Target, 5-formyltetrahydrofolate cyclo-ligase from Flavobacteriales (possibly one domain of it): MLKKDLRVIFKRKRNSLSENDCKELSFEIANRSLNMAIWDHSNYHIFFPIEKNNEIDTKLIIQIVQGKDKNVVLPKTNFNDKTITNYLLTDATLMKINKNGISEPESGIVVTENQLDVVFVPLLCFDKHGHRVGYGGGYYDRLLKKCSTKTIKVGLSFFDPIEKIENITQSDIKMDYCISPSRIYKF
Starting binder, a minibinder of 69 residues: MKRRKRELLLSFYQFMSALKKFLRSLKRSRKSGKSSSEKKKKKEEKRIPELFKDLIEMLRKFLEALIEL

Predicted structure:
Amino acid sequence: MLKKDLRVIFKRKRNSLSENDCKELSFEIANRSLNMAIWDHSNYHIFFPIEKNNEIDTKLIIQIVQGKDKNVVLPKTNFNDKTITNYLLTDATLMKINKNGISEPESGIVVTENQLDVVFVPLLCFDKHGHRVGYGGGYYDRLLKKCSTKTIKVGLSFFDPIEKIENITQSDIKMDYCISPSRIYKF
Amino acid sequence: MKRRKRELLLSFYQFMSALKKFLRSLKRSRKSGKSSSEKKKKKEEKRIPELFKDLIEMLRKFLEALIEL
């Protein structure tokens, strides 16, 4: 099945979830992450959910990182060149909603991609090989290409994996792990 | 790790996060009192009760999880 078809299918599946379903599934994912061997690092890159899209609520994972006294790094989207600038979350961070409805930092201390130890990756679906379908902008593939080879890439999914995504190219960056409400996947 | 222990740990990290935010807010209020604008001082003072409410709620959740273990 092609990425284009998978985007339609999984956007529809996500939209069928109630608010309470999203809350419970997000709790299960955050809870399950505590069993991962990813918490001995310093810099954790975490996306903010798009509320209108029934996305995973990453606030619980942010709270785990903050509770462990680790750094949260937040993305800001640059729409002109389809890149992401990454800012350290501090008490001084001001958040603004961009044109796509995503809460993002206005400014701050820039964290370069090679400083990111763990990146939590947004997705619509993933396959049993560690490939994912995103929203189609290529933003995270460009971000991940700039990361260190040591950077741990963790997908967060409401749904179990499909067998295979057919049209994967060299520009598609594979994840190291994915967490669903039911289990942790390693690739 | 078992689910109940993971729930306890999750609530503990939520509590620690809330505690750190509250304590940092208190530090900023004391330091900013001499060199900050009146507007910034009043804004910080308004946030402290909200952060305290959050802290107490996270403590309650943690204690409930601890008792169930």
């Amino acid at each position: 099945m092609l990425k284009k078809d998978l985007r339609v299918i999984f956007k529809r599946k996500r939209n069928s979830l109630s608010e309470n379903d999203c809350k419970e599934l997000s709790f299960e994912i955050a809870n399950r992450s505590l069993n991962m061997a990813i918490w001995d690092h310093s810099n954790y890159h975490i996306f903010f959910p798009i509320e209108k899209n029934n996305e995973i609520d990453t606030k619980l994972i942010i709270q785990i990182v903050q509770g462990k006294d680790k750094n949260v790094v937040l993305p800001k989207t640059n729409f002109n060149d389809k890149t992401i600038t990454n800012y350290l979350l501090t008490d001084a961070t001001l958040m603004k909603i961009n044109k796509n409805g995503i809460s993002e930092p206005e400014s701050g201390i820039v964290v370069t991609e090679n400083q990111l130890d763990v990146v939590f990756v947004p997705l619509l679906c993933f396959d049993k090989h560690g490939h994912r379908v995103g929203y189609g902008g290529g933003y995270y593939d460009r971000l991940l290409k700039k990361c260190s080879t040591k950077t741990i890439k963790v997908g967060l999914s409401f749904f179990d994996p499909i067998e295979k995504i057919e049209n994967i190219t060299q520009s598609d960056i594979k994840m190291d792990y994915c967490i669903s409400p039911s289990r942790i996947y390693k690739f | 790790m078992k689910r109940r222990k993971r729930e306890l740990l999750l609530s503990f990290y939520q509590f620690m996060s809330a505690l750190k935010k509250f304590l940092r807010s208190l530090k900023r209020s004391r330091k900013s009192g001499k060199s900050s604008s009146e507007k910034k001082k009043k804004k910080e003072e308004k946030r402290i009760p909200e952060l305290f409410k959050d802290l107490i709620e996270m403590l309650r959740k943690f204690l409930e999880a601890l008792i169930e273990l």

The target is an enzyme of folate metabolism. The site lies mainly on two of its helical stretches, one running from Glu24 to Asn35 and the other from Leu60 to Lys68, with Asp69 and Asp91 in nearby loops. It is a mixed surface. Phe27, Leu34, Leu60 and Ile64 offer greasy patches, Asn31, Asn35, Gln63 and Gln66 offer hydrogen bonds, and Glu24, Glu28, Asp69 and Asp91 bring negative charge.

The binder meets this surface mostly with its first helix. In the starting model, Leu10 and Tyr13 lie against the greasy patches, Gln14 and Ser17 bond to the target's glutamines, and several arginines and lysines face its acids. Each trial below changes the reference, meaning the design carried forward so far. Structures and outcomes alike are computed, not measured: a structure prediction model scored each variant's interface, and the changes in binding described here reflect that score.

## Trial 1: L9R/S17A

Both residues sit on the binder's first helix. Leu9 made only slight contact with the target's Leu34, while Ser17 hydrogen-bonded to Gln66 and packed against it.

The pair is predicted to strengthen binding, and both mutations entered the reference. Arg9 hydrogen-bonded to the side chains of the target's Asn31 and Asn35 and to the backbone of Asn31, and it also packed on Leu34. Ala17 kept the packing on Gln66 but lost the hydrogen bond. Nearby, binder Arg3 gained a salt bridge with the target's Glu24. The new polar contacts of Arg9 may explain the gain, though the two mutations were not tested apart.

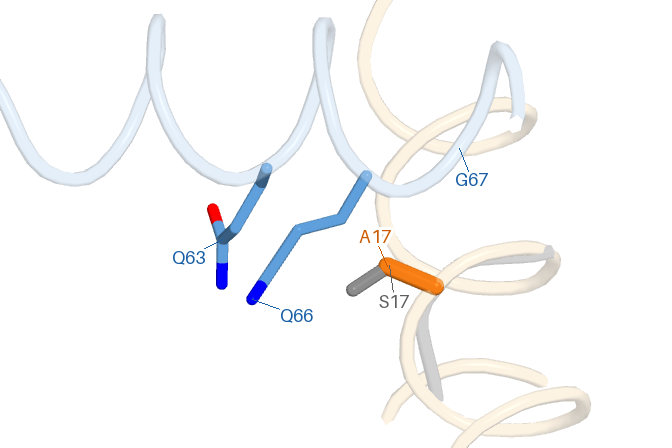
Close-up of S17A, with the old side chain in gray, the new one in orange and the target's Gln63, Gln66 and Gly67 in blue. Only one of the repeated predictions is pictured each time, with dashes for its possible hydrogen bonds; the text follows the consensus of the predictions, so the two can differ.

## Trial 2: R9Q/Q14E

This trial changed the new Arg9, with its bonds to the target's Asn31 and Asn35, along with Gln14, one helical turn or so further on, which hydrogen-bonded to Gln63 and packed on it.

The calculation strongly disfavored the double mutant, and the reference stood. The model could not place either new side chain with confidence, so there are no new contacts to read. Glutamine is polar but shorter than arginine and uncharged, which may leave it a poor substitute at position 9. The share owed to Q14E is unknown.

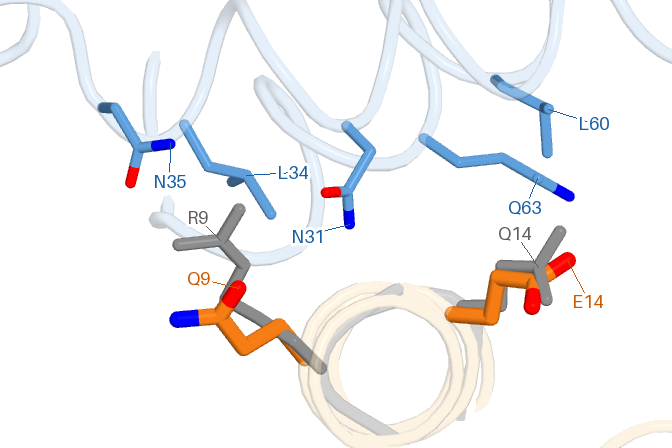
Close-up of R9Q and Q14E with the target's Asn31, Leu34, Asn35, Leu60 and Gln63.

## Trial 3: A17F/K21R

Ala17 packed on the target's Gln66. Lys21, further along the same helix, only grazed Asp91.

Together the mutations are predicted to weaken binding, so neither was kept. On paper little had changed: Phe17 still packed on Gln66, and Arg21 touched Asp91 as lightly as the lysine had. The contacts do not explain the loss. Phenylalanine's much greater size at position 17 is one possible cause.

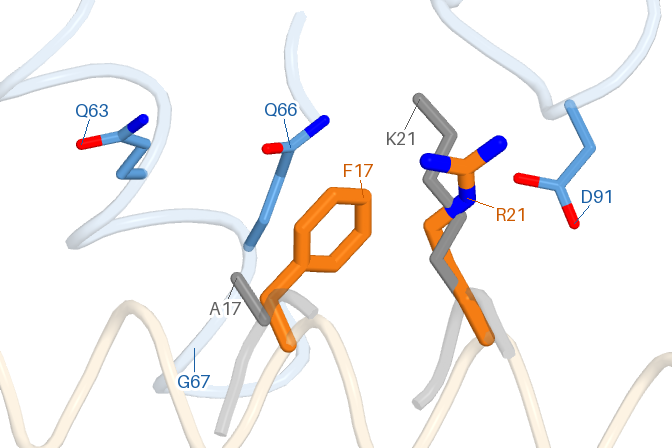
Close-up of A17F and K21R with the target's Gln63, Gln66, Gly67 and Asp91.

## Trial 4: R6S/R24Y

Arg6 was busy: it packed on the target's Phe27 and Asn31, formed a salt bridge with Glu28, and bonded to Asn31 through its own backbone. Arg24, near the other end of the helix, held a salt bridge with Asp91.

This combination was disfavored by the calculation, and the reference did not change. Ser6 still packed on Phe27 and Asn31 and hydrogen-bonded to Asn31, but it no longer paired with Glu28. Tyr24 packed on Asp91 without a salt bridge. Binder Lys20 moved from the backbone of Gly67 to a salt bridge with Asp69. A neutral tyrosine cannot replace arginine's charge opposite Asp91, which may account for part of the loss.

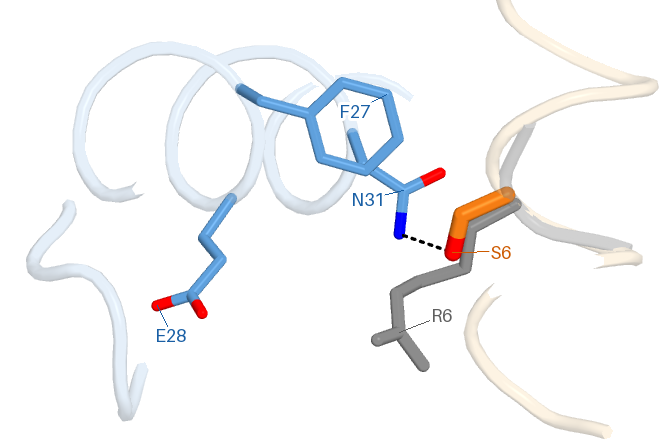
Close-up of R6S with the target's Phe27, Glu28 and Asn31.

## Trial 5: Y13M/K20E

Tyr13 sat in the middle of the interface, packed against the target's Leu34, Ile64, Gly67 and Lys68. Lys20 hydrogen-bonded to the backbone of Gly67.

Binding is predicted to weaken greatly, and both mutations were dropped. Neither Met13 nor Glu20 was placed confidently. K20E swaps a positive charge for a negative one close to the target's Asp69, where repulsion is plausible. Methionine is greasy too but lacks tyrosine's ring and hydroxyl, so either mutation could be to blame.

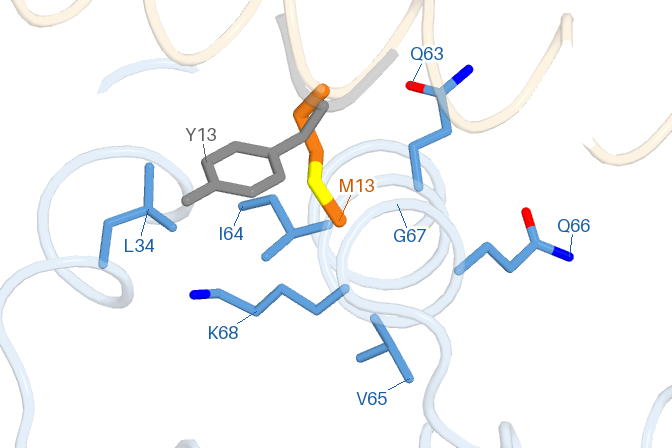
Close-up of Y13M, laid onto the earlier design's pose, with the target's Leu34, Gln63, Ile64, Val65, Gln66, Gly67 and Lys68.

## Trial 6: Q14H/R47Q

Gln14 was again changed, this time with Arg47, a residue of the binder's second helix that hydrogen-bonded to the backbone of the target's Asp91.

The calculation came down heavily against the pair, leaving the reference as it was. His14 packed on Leu60 and Gln63 and bonded to the backbone of Leu60, but the hydrogen bond to Gln63 was gone. Gln47 held no steady contact with the target. Arg3 and Arg6 also lost their packing on Phe27. The lost bonds at positions 14 and 47 may both matter, and this trial cannot rank them.

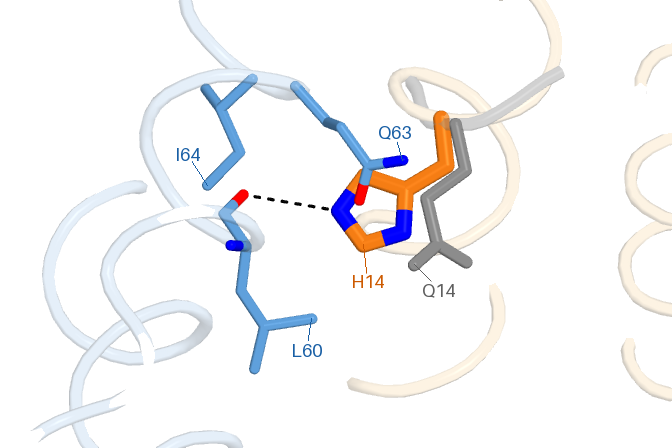
Close-up of Q14H with the target's Leu60, Gln63 and Ile64.

## Trial 7: R3V/M16T

Arg3, near the start of the helix, formed a salt bridge with the target's Glu24 and packed on Phe27. Met16 packed on Gly67.

The double mutant is predicted to bind less well than the reference, which was retained. Val3 had no steady contact. Thr16 still packed on Gly67 and added a hydrogen bond to its backbone. Arg6 took up a salt bridge with Glu24, but Arg9 lost its bonds to Asn31. Valine has no charge to offer the target's acids, a likely handicap at position 3.

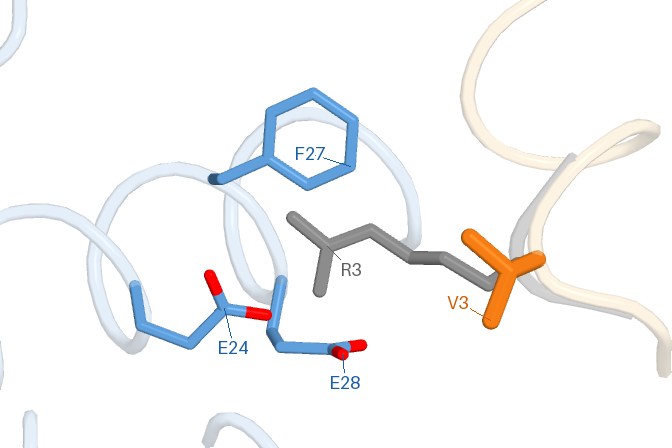
Close-up of R3V with the target's Glu24, Phe27 and Glu28.

## Trial 8: R9F/K20G

Here Arg9, bonded to the target's Asn31 and Asn35, became an aromatic residue, and Lys20, bonded to the backbone of Gly67, lost its side chain altogether.

The outcome was a large predicted loss of binding, and the reference held. Neither new residue had a confident placement. Phenylalanine could in principle suit Leu34, but it cannot hydrogen-bond to the two asparagines. Glycine also tends to loosen a helix, so the loss cannot be assigned to one mutation.

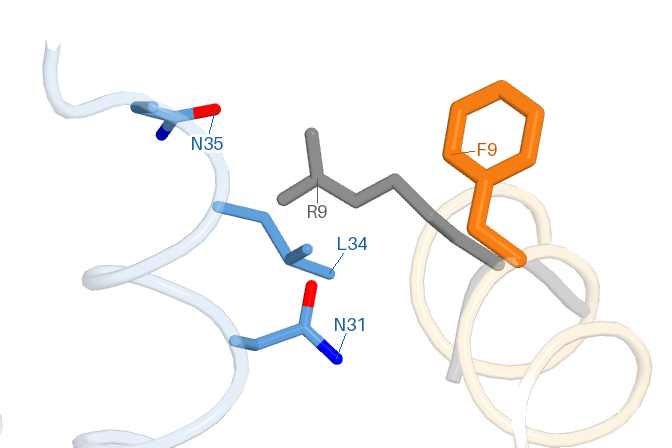
Close-up of R9F, laid onto the earlier design's pose, with the target's Asn31, Leu34 and Asn35.

## Trial 9: L10K/K21Y

Leu10 packed into a greasy patch made by the target's Phe27, Leu60 and Ile64. Lys21 had only its faint contact with Asp91.

The calculation strongly disfavored this pair, and nothing was carried forward. The model gave no trustworthy position for Lys10 or Tyr21. Placing a charged lysine against three greasy residues is the likelier source of trouble, given how little Lys21 had been doing.

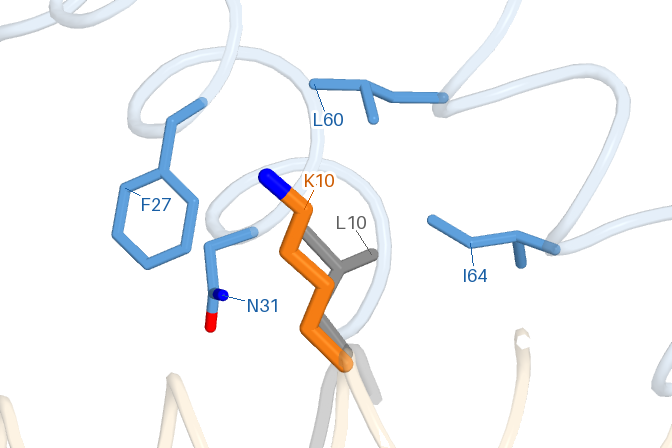
Close-up of L10K, laid onto the earlier design's pose, with the target's Phe27, Asn31, Leu60 and Ile64.

## Trial 10: R3K/R9N

Arg3 contributed its salt bridge with the target's Glu24 and packing on Phe27, and Arg9 its bonds to Asn31 and Asn35.

Binding is predicted to fall sharply, so the reference kept both arginines. Lys3 made no steady contact, even though it carries the same charge as arginine. Asn9 only brushed Asn31 and Leu34, and Arg6 lost its packing on Phe27. Asparagine is polar but much shorter than arginine, which may be why the bonds at position 9 disappeared.

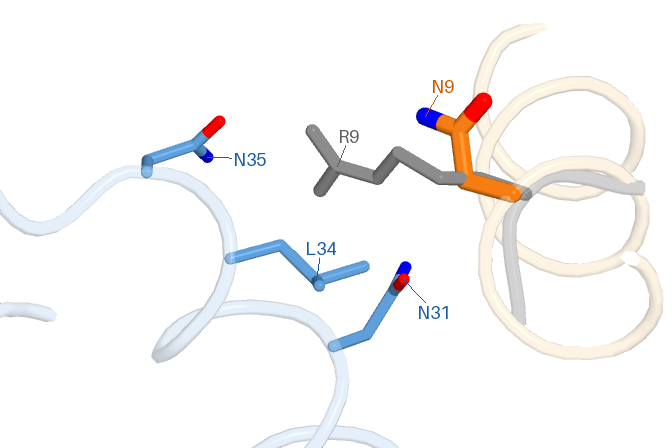
Close-up of R9N with the target's Asn31, Leu34 and Asn35.

## Trial 11: R6S/L10A

R6S returned, now beside a mutation of Leu10. Arg6 paired with the target's Glu28 and packed on Phe27 and Asn31; Leu10 filled the patch of Phe27, Leu60 and Ile64.

The pair was disfavored by a wide margin and set aside. Neither Ser6 nor Ala10 was placed confidently. Alanine is greasy but small, and probably covers too little of that patch.

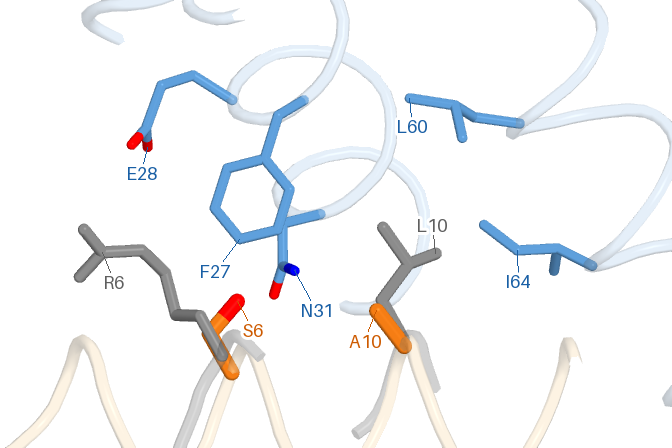
Close-up of L10A and R6S, laid onto the earlier design's pose, with the target's Phe27, Glu28, Asn31, Leu60 and Ile64.

## Trial 12: R9H/M16Q

Arg9 still held the target's Asn31 and Asn35, and Met16 lay against Gly67.

A large loss of binding is predicted, and the reference was unchanged. His9 kept only a light touch on Leu34, while Gln16 continued to pack on Gly67. Arg6 lost its contacts with Phe27 and its backbone bond to Asn31, and came near the target's Arg32, a like charge. The missing hydrogen bonds at position 9 are a reasonable suspect.

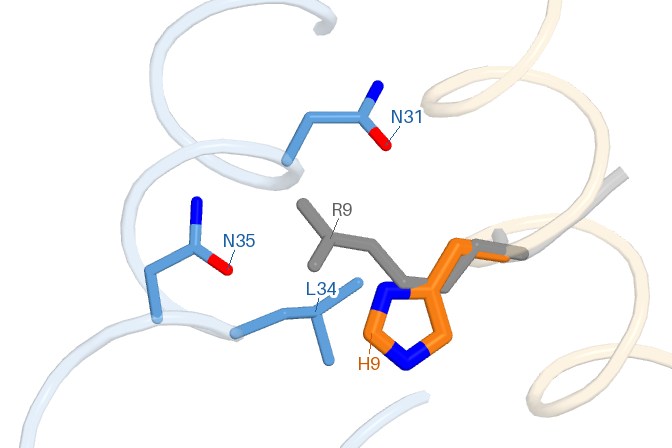
Close-up of R9H with the target's Asn31, Leu34 and Asn35.

## Trial 13: R9W/R28H

Arg9 was replaced by the largest aromatic residue. Arg28, further down the helix, packed on the target's Asp91 and formed a salt bridge with it.

The calculation again registered a steep loss, and neither mutation was adopted. Trp9 barely met Leu34, and His28 packed on Asp91 without the salt bridge. Arg3 lost its contacts with Glu24 and Phe27, although Lys20 gained a salt bridge with Asp69. Tryptophan's bulk did not make up for arginine's bonds to the asparagines, which may be the main cost.

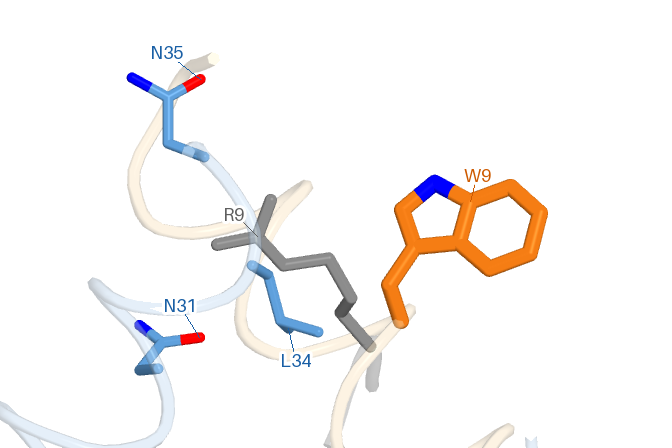
Close-up of R9W with the target's Asn31, Leu34 and Asn35.

## Trial 14: R4P/M16L

Arg4 had no steady contact with the target. Met16 packed on Gly67.

The calculation saw no clear difference, and the reference stayed in place. Pro4 was as idle as Arg4, and Leu16 packed on Gly67 as methionine had. Arg6 gained a salt bridge with Glu24, while Arg9 lost its bond to the backbone of Asn31. Leucine and methionine are similar in size and greasiness, in keeping with the flat result.

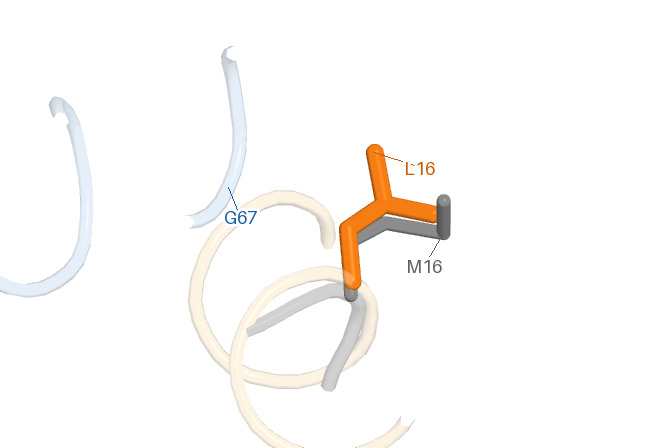
Close-up of M16L with the target's Gly67.

## Trial 15: R6A/R28E

This trial removed two positive charges: Arg6, paired with the target's Glu28, and Arg28, paired with Asp91.

Predicted binding was essentially level with the reference, which was not replaced. Ala6 still packed on Phe27 and Asn31, and Glu28 of the binder had no steady contact. Leu10 added packing on the target's Ala30 and Leu34, and Gln14 on Leu60. That extra packing may have offset the two lost salt bridges.

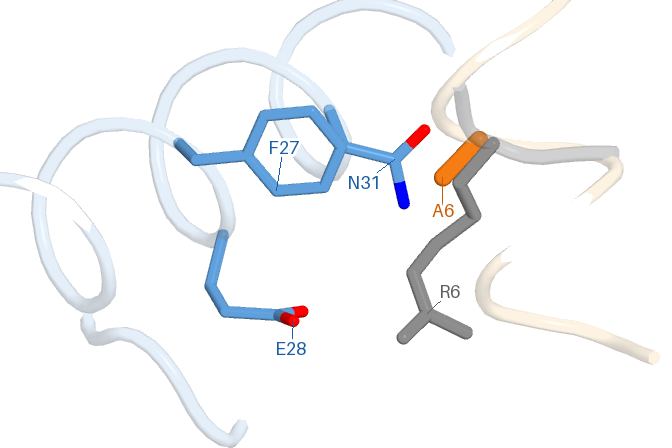
Close-up of R6A with the target's Phe27, Glu28 and Asn31.

## Trial 16: E7V/L10I

Glu7 packed on the target's Phe27, and Leu10 on Phe27, Leu60 and Ile64.

The two mutations together are favored by the calculation, and both joined the reference. Val7 still packed on Phe27. Ile10 packed on Phe27, Ala30, Asn31 and Ile64, giving up Leu60, and Arg3 lost its packing on Phe27. An uncharged, greasy residue should suit Phe27 better than glutamate does, but the trial does not show how the gain divides between the two positions.

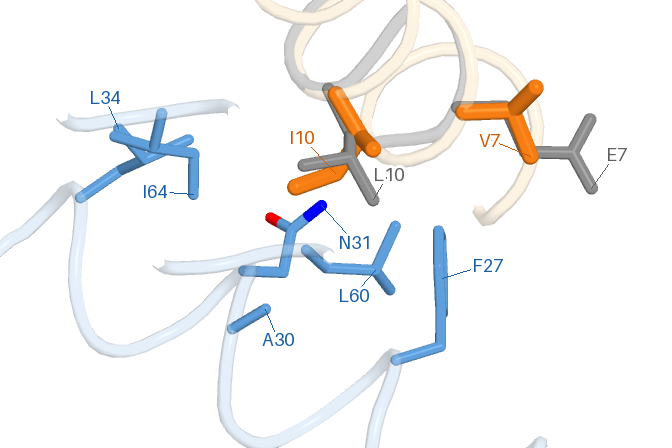
Close-up of L10I and E7V with the target's Phe27, Ala30, Asn31, Leu34, Leu60 and Ile64.

## Trial 17: M16L/L23M

M16L was tried again, now with E7V and L10I in the background. Met16 packed on the target's Gly67; Leu23 had no steady contact.

Predicted binding hardly moved, and the reference remained the same. Leu16 packed on Gly67, and Met23 was as uninvolved as Leu23. Both swaps exchange one greasy residue for another of similar size, so a small effect is unsurprising.

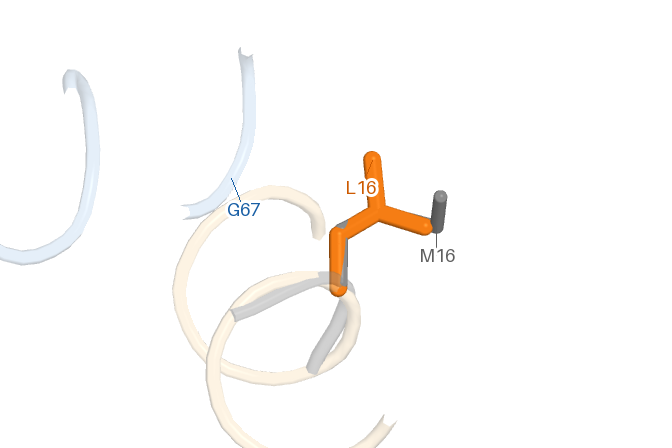
Close-up of M16L with the target's Gly67.

## Trial 18: Q14F/K21R

Gln14 hydrogen-bonded to the target's Gln63 and packed on it, and Lys21 barely reached Asp91.

The pair is predicted to weaken binding and was not kept. Phe14 packed on Leu60 and Gln63 but could not keep the hydrogen bond. Arg21 bonded to Gln66, and Lys20 and Arg24 formed salt bridges with Asp69. Against that, Arg3 lost its salt bridge with Glu24, and Arg6 drew near the target's Arg32. The lost bond to Gln63 may have outweighed the added greasy contact.

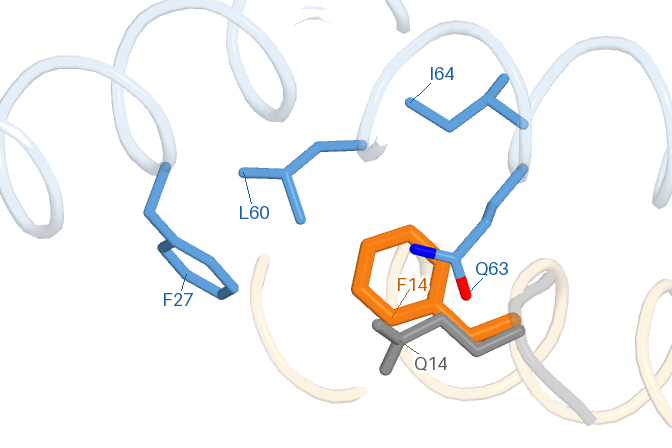
Close-up of Q14F with the target's Phe27, Leu60, Gln63 and Ile64.

## The final design

The best design overall is the reference from trial 16, which carries E7V/L9R/L10I/S17A and is predicted to bind far better than the start.

Final binder: MKRRKRVLRISFYQFMAALKKFLRSLKRSRKSGKSSSEKKKKKEEKRIPELFKDLIEMLRKFLEALIEL

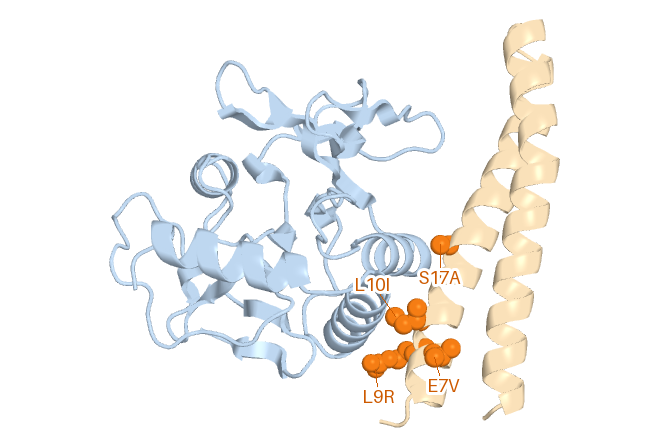
The whole final complex, with the target in pale blue, the binder in pale orange and the side chains that differ from the start as orange spheres.

## What this target wants from a binder

The predictions favor one helix that alternates greasy and polar contacts. Position 9 gives the most consistent message. Arginine reaches the target's Asn31, Asn35 and Leu34, and glutamine, asparagine, histidine, phenylalanine and tryptophan all fared much worse there, though always alongside a second mutation.

Position 10 wants a greasy side chain of good size against Phe27 and Ile64. Isoleucine and leucine served; lysine and alanine came with large losses. Valine at position 7 appears to suit Phe27, and tyrosine at position 13 looks worth keeping between the target's two helices. Position 14 favors glutamine, which bonds to Gln63, over glutamate, histidine or phenylalanine. At position 17, small alanine is preferred to phenylalanine, while position 16 accepts methionine or leucine beside Gly67.

Positive charge suits the acidic edges, but not equally everywhere. Arginine at position 3, near Glu24, and lysine at position 20, near Gly67 and Asp69, both seem worth keeping. Arg24 probably helps at Asp91. Arg6 and Arg28 look more expendable, since losing both together left the prediction level.

What to avoid, then, is charge against the greasy patch, short or aromatic replacements for Arg9, and negative charge near Asp69. Because every trial changed two residues, these remain preferences of the model, with the credit at most positions still shared.